# Fitting a nanobody to DNA primase

A phenylalanine on a loop of DNA primase marks the site for this nanobody, beside strands rich in tryptophan and tyrosine. All structures and binding effects here are computed, and confirming them would take experiments.

Target sequence: MGVDELTQHLLSRGFDADKYHCWLSPEGWLTVPLYDFSGMLRGYQTYNPSAPKGHGKCPFEAKYFTYSTTQCVWGLETLNGDEKVVLIAESVFKAVALHNAGYPALAMLGSSPGKALLKQLKLLPFKLVAVGNNDPAGEKFARKLNGFVSPVDVDEMSTENLKNFLAMKLNF

Starting nanobody: QLQLVESGGGLVQAGGSMRLSCAASGSYDNVVDGWHRQAPGKQRELVAAIQGEELFYDDSVKGRFTISRDNTKNTVYLQMNSLKVEDTAVYYCARMLLDPPPEQYWGQGTQVTVSS

Numbering runs sequentially along each chain, without an antibody scheme. Residues belong to the nanobody unless identified as the target's. Each trial modifies the current lead, initially the starting nanobody, and is compared with it.

## Trial 1

What does Ala94Trp do to affinity? It sharply reduces predicted affinity. Ala94, in CDR3, rests against target Phe60, and the variant has no reliable binding pose. The bulky ring may lack room in this arrangement.

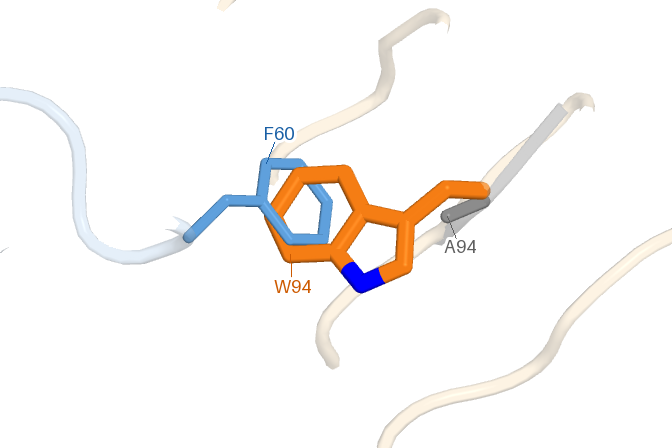
Ala94Trp overlaid on the earlier pose near target Phe60, with the old side chain gray, the new one orange and the target blue. These views use one predicted model apiece and draw its polar contacts as dashes; the text goes by what most predictions agree on, which may be fewer bonds.

## Trial 2

Is Met96Ile worth synthesizing for tighter binding? No, it is expected to bind far worse. Met96, in CDR3, contacts target Pro59 and Phe60, while isoleucine yields no convincing complex. Its branched side chain may fit less readily than flexible methionine.

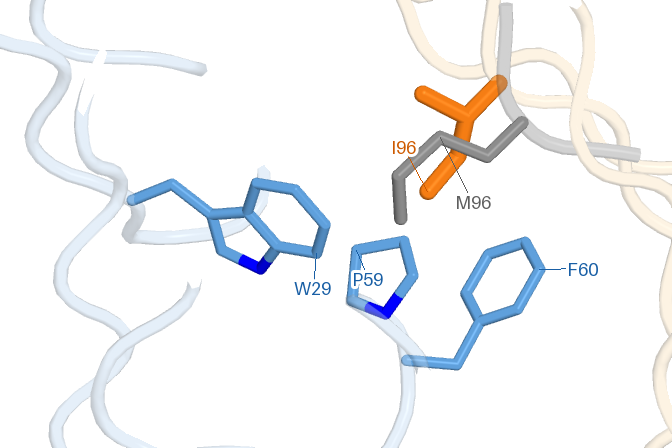
Met96Ile beside target Trp29, Pro59 and Phe60.

## Trial 3

How do Met96Tyr and Asp99Glu together change affinity? They lower it greatly in the prediction. These CDR3 mutations replace the methionine against target Pro59 and Phe60 and an aspartate grazing target Tyr44. The pose becomes uncertain, and neither mutation can be blamed alone.

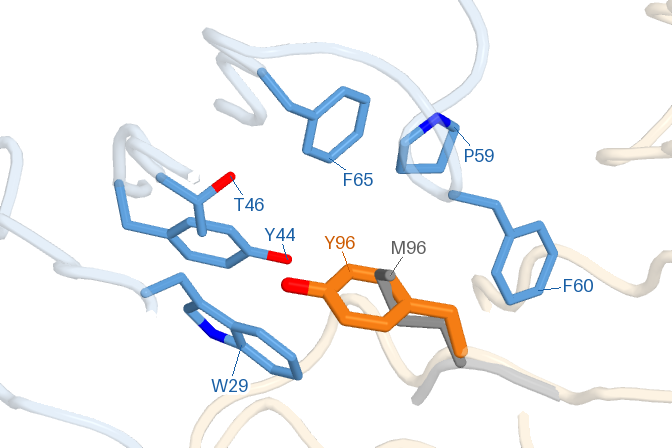
Met96Tyr overlaid on the earlier pose near target Tyr44, Pro59 and Phe60.

## Trial 4

What does Leu97Val do to binding? It severely weakens modelled binding. Leu97, in CDR3, has no lasting target contact, so contacts do not explain why valine leaves no dependable pose.

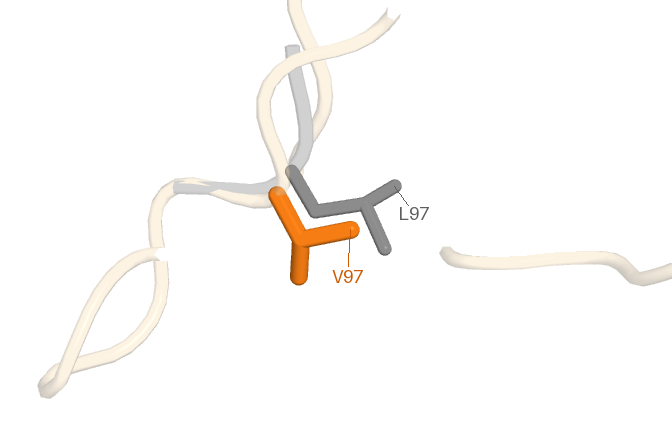
Leu97Val, with no target residue close enough to show.

## Trial 5

Is a variant with Glu53Asp and Gln104Ile worth making? Likely yes: it is predicted to bind better and becomes the current lead. Position 53, in CDR2, makes no consistent contact before or after. In CDR3, isoleucine meets target Trp29 and Phe60, as glutamine does. A nonpolar side chain plausibly suits those rings better, though the pairing prevents assigning credit.

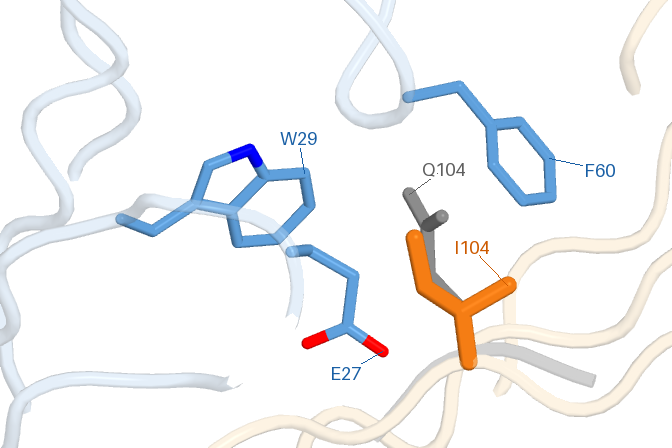
Gln104Ile beside target Glu27, Trp29 and Phe60.

## Trial 6

How do Phe56Trp and Pro101Tyr change affinity? Computed affinity falls steeply. Phe56, in CDR2, lies against target Lys57, Cys58 and Pro59, but tryptophan keeps only the cysteine contact. In CDR3, position 101 trades packing against target Trp23 for glancing contact with target Thr31 and Tyr44, and Pro100 loses its packing on that tyrosine. Any of these losses could contribute.

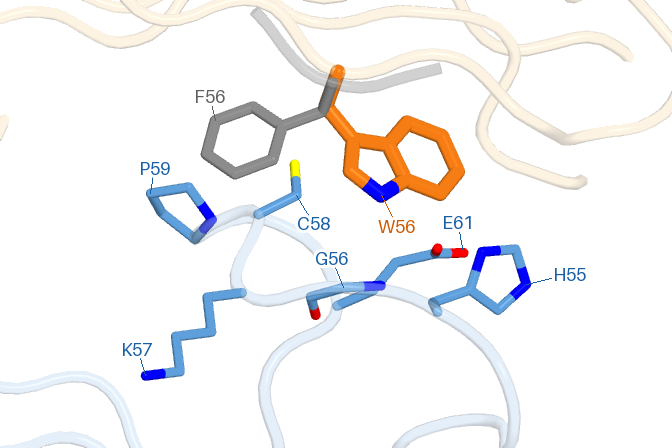
Phe56Trp beside target Lys57, Cys58 and Pro59.

## Trial 7

What do Ala94Met and Pro101Met do to affinity? They are predicted to reduce it greatly. Longer side chains replace compact CDR3 residues that touch target Phe60 and Trp23, respectively, and no trustworthy pose emerges. Crowding or lost loop rigidity might be responsible.

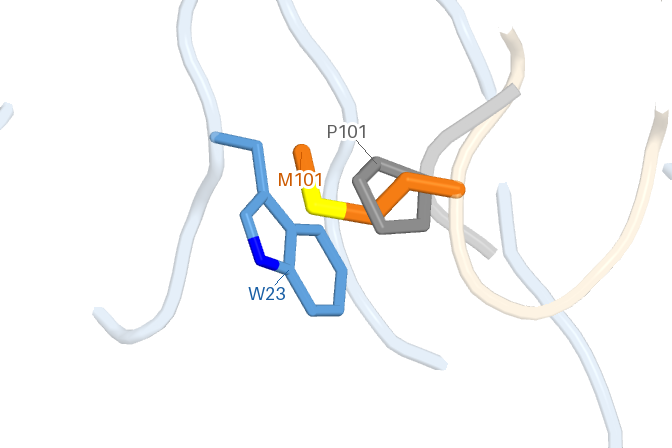
Pro101Met overlaid on the earlier pose near target Trp23.

## Trial 8

Does Gln51Leu with Met96Lys merit synthesis? No, expected binding is much weaker. Gln51, in CDR2, only brushes target Pro59 and Phe65, whereas Met96 nestles among target Trp29, Pro59 and Phe60. The variant cannot be placed reliably. Burying a charge among those rings is probably costly, although that effect is not isolated.

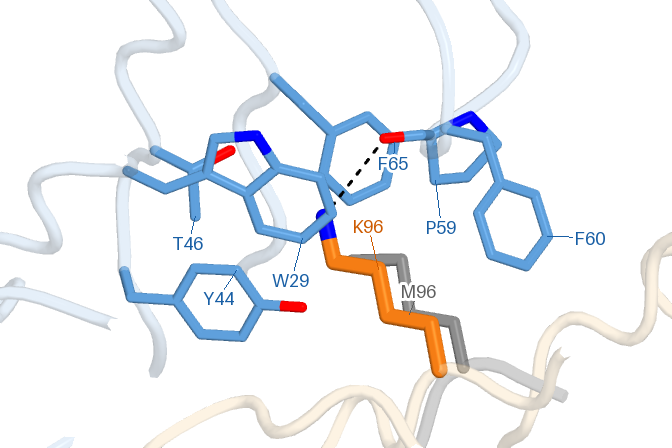
Met96Lys beside target Trp29, Pro59 and Phe60.

## Trial 9

How do Asp53Glu and Phe56Tyr change affinity? They leave predicted affinity about the same, so the current lead stays. Position 53 still has no steady partner. Tyr56 keeps the contact with target Cys58 and hydrogen-bonds to target Glu61, perhaps offsetting lost packing against target Lys57 and Pro59.

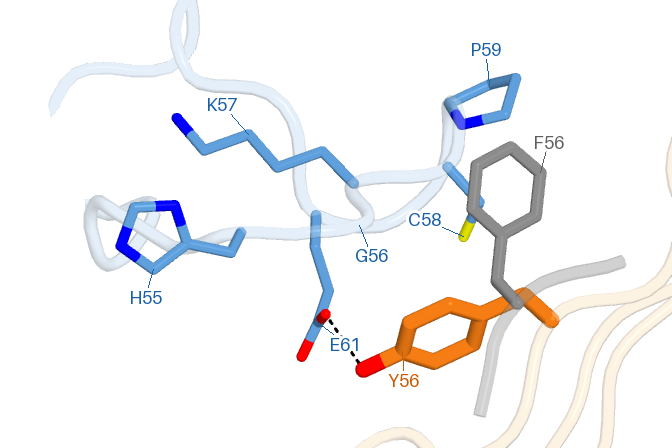
Phe56Tyr beside target Lys57, Cys58, Pro59 and Glu61.

## Trial 10

What does Leu98Lys do to affinity? It cuts computed affinity sharply. At this CDR3 position, both residues touch target Phe65 and Tyr67 and make a backbone hydrogen bond to target Tyr44. The contacts therefore do not explain the drop, though a charge may be unwelcome on this aromatic surface.

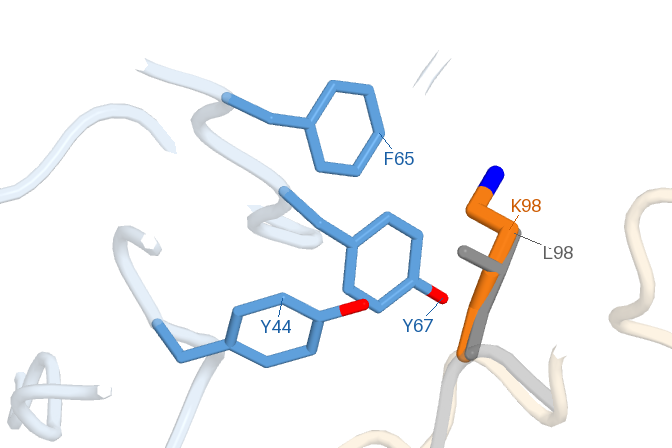
Leu98Lys beside target Tyr44, Phe65 and Tyr67.

## Trial 11

Is Phe56Met worth synthesizing? No, it is predicted to bind worse. Methionine retains contact with target Cys58 but loses target Lys57 and Pro59. A ring of phenylalanine's size seems to cover this loop better than a flexible chain.

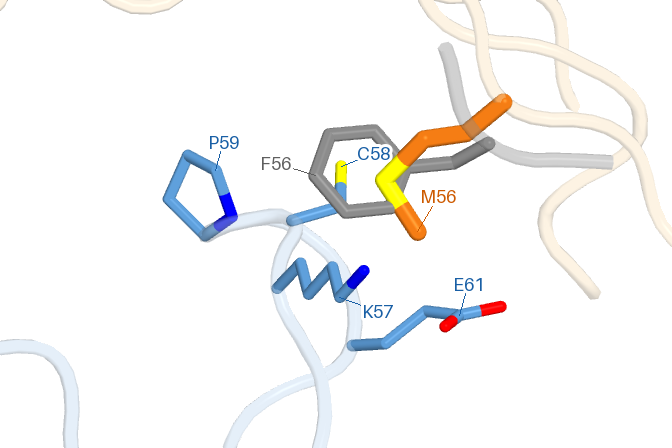
Phe56Met beside target Lys57, Cys58 and Pro59.

## Trial 12

How do Gly34Glu and Phe56Tyr change affinity? Modelled affinity drops greatly. Gly34, in CDR1, skims target Phe60, and Phe56 covers target Lys57 through Pro59; the variant has no credible pose. Because tyrosine is tolerated in trial 9, suspicion falls on glutamate bringing bulk and charge toward target Phe60.

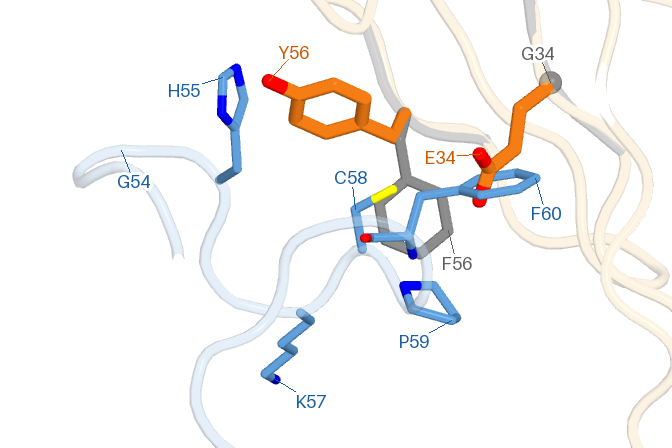
Gly34Glu and Phe56Tyr overlaid on the earlier pose near target Cys58, Pro59 and Phe60.

## Trial 13

What do Asn30Phe and Pro100Gln do to affinity? They reduce it in the prediction. Asn30, in CDR1, packs against and hydrogen-bonds to target Tyr67, which phenylalanine hardly reaches. Pro100, in CDR3, rests on target Leu41 and Tyr44, while glutamine only grazes the latter. Pro101 gains contact with target Tyr44, but Leu98 loses its backbone bond there. Either mutation could be responsible.

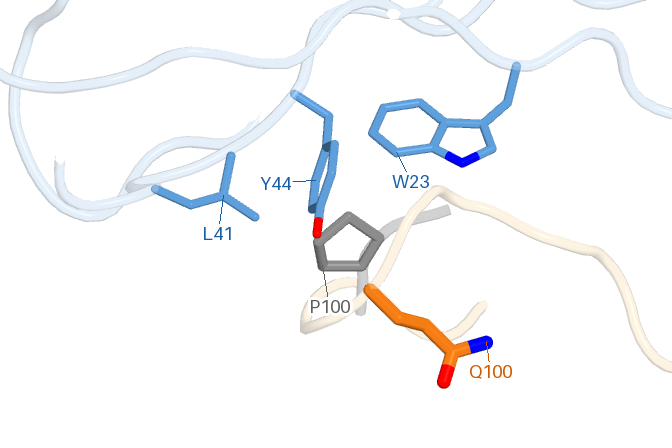
Pro100Gln beside target Trp23, Leu41 and Tyr44.

## Trial 14

Is Gly34Val worth making for tighter binding? No, it is expected to bind far worse. Glycine's faint contact with target Phe60 gives way to an uncertain pose. As with glutamate, there may be too little space for the side chain.

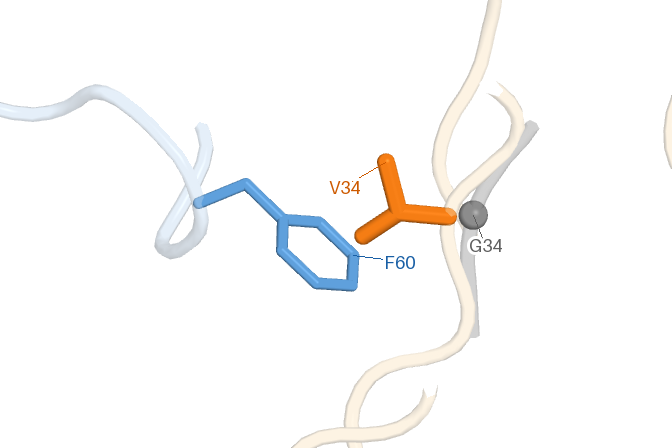
Gly34Val overlaid on the earlier pose near target Phe60.

## Trial 15

How does Asn30Gly change affinity? It raises predicted affinity, and the variant becomes the current lead. Glycine gives up both the hydrogen bond and the packing with target Tyr67, so contacts do not explain the gain. It may let CDR1 adopt a more favorable shape.

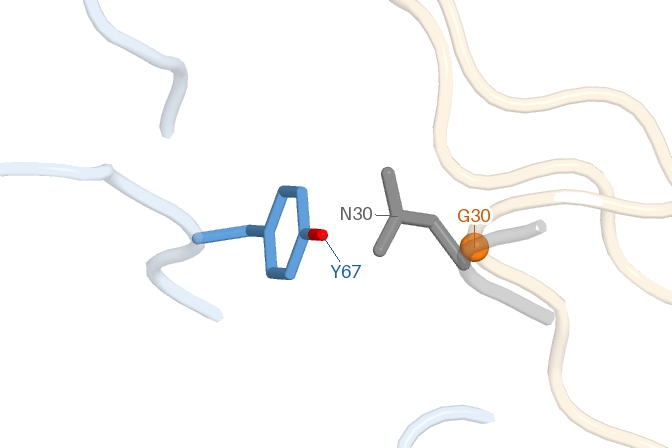
Asn30Gly beside target Tyr67.

## Trial 16

What do Ala94Trp and Pro102Gly do to affinity? They raise computed affinity, and both join the current lead. Trp94 keeps alanine's contact with target Phe60 and adds target Cys58. Position 102, in CDR3, exchanges packing against target Trp29, Thr31, Tyr44 and Thr46 for a backbone hydrogen bond to that tryptophan.

The nanobody also shifts. In CDR1, Val31 gains target Phe65 and Tyr67, and Val32 moves from target Pro59 and Phe60 to target Phe65. Framework Leu46 loses target Cys58. Since Ala94Trp alone fares badly in trial 1, its value appears to depend on context. Gly102 may let the loop accommodate it, though the mutations adopted in between could also matter.

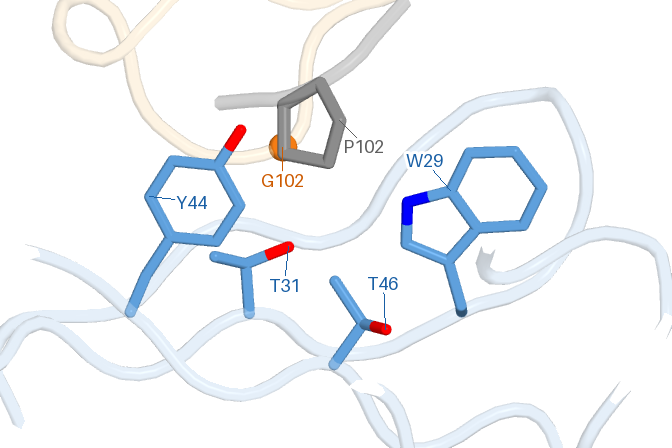
Pro102Gly beside target Trp29, Thr31, Tyr44 and Thr46.

## Trial 17

Is Gly102Tyr worth synthesizing? No, predicted binding is much weaker. Tyrosine contacts target Trp23 and Thr31 but forfeits the backbone bond to target Trp29. Gln51 gains target Tyr67, while Asp99 loses target Leu41. The added packing apparently cannot replace the backbone fit that glycine allows.

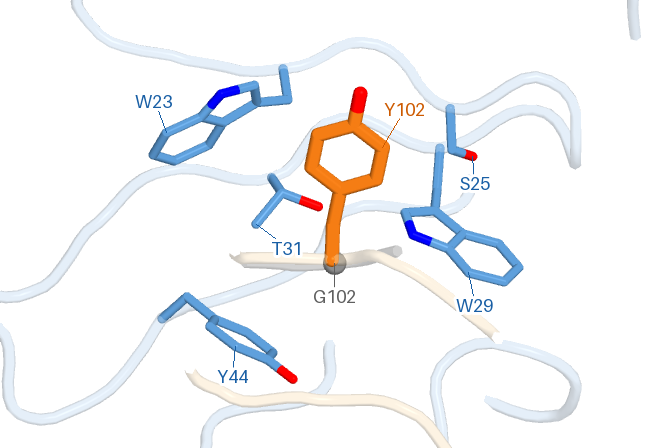
Gly102Tyr beside target Trp23, Trp29 and Thr31.

## What this target wants

The best design comes from trial 16 and carries Asn30Gly, Glu53Asp, Ala94Trp, Pro102Gly and Gln104Ile. It is predicted to bind far better than the start, with a confidently modelled interface.

Final sequence: QLQLVESGGGLVQAGGSMRLSCAASGSYDGVVDGWHRQAPGKQRELVAAIQGDELFYDDSVKGRFTISRDNTKNTVYLQMNSLKVEDTAVYYCWRMLLDPPGEIYWGQGTQVTVSS

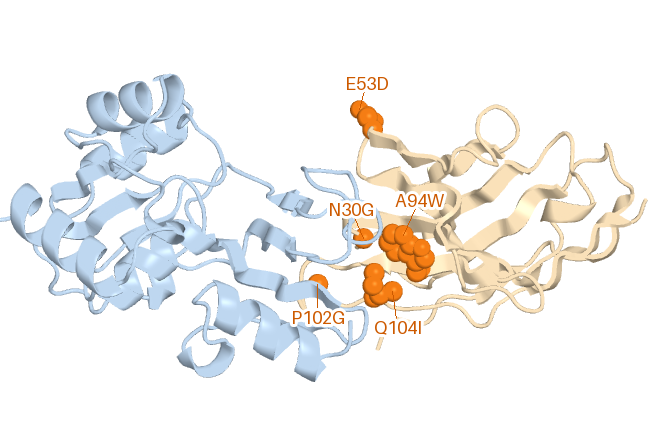
The final complex, with the target pale blue, the nanobody pale orange and side chains that differ from the start as orange spheres.

The predictions favor largely nonpolar packing around target Phe60, supplied by Trp94, Ile104 and framework His36 and Trp106. They favor flexible Met96 against target Tyr44 and Pro59, hydrophobic Val31 and Leu98 against target Tyr44 and Tyr67, and phenylalanine or tyrosine at position 56. Pro101 covers target Trp23, while the backbones of Leu97 and Gly102 hydrogen-bond to target Tyr44 and Trp29, respectively.

They also favor glycine at positions 30 and 34, and support Trp94 and Gly102 only as a pair. They argue against lysine in the aromatic patches, branching close to the backbone at positions 96 and 97, and a large ring at position 102.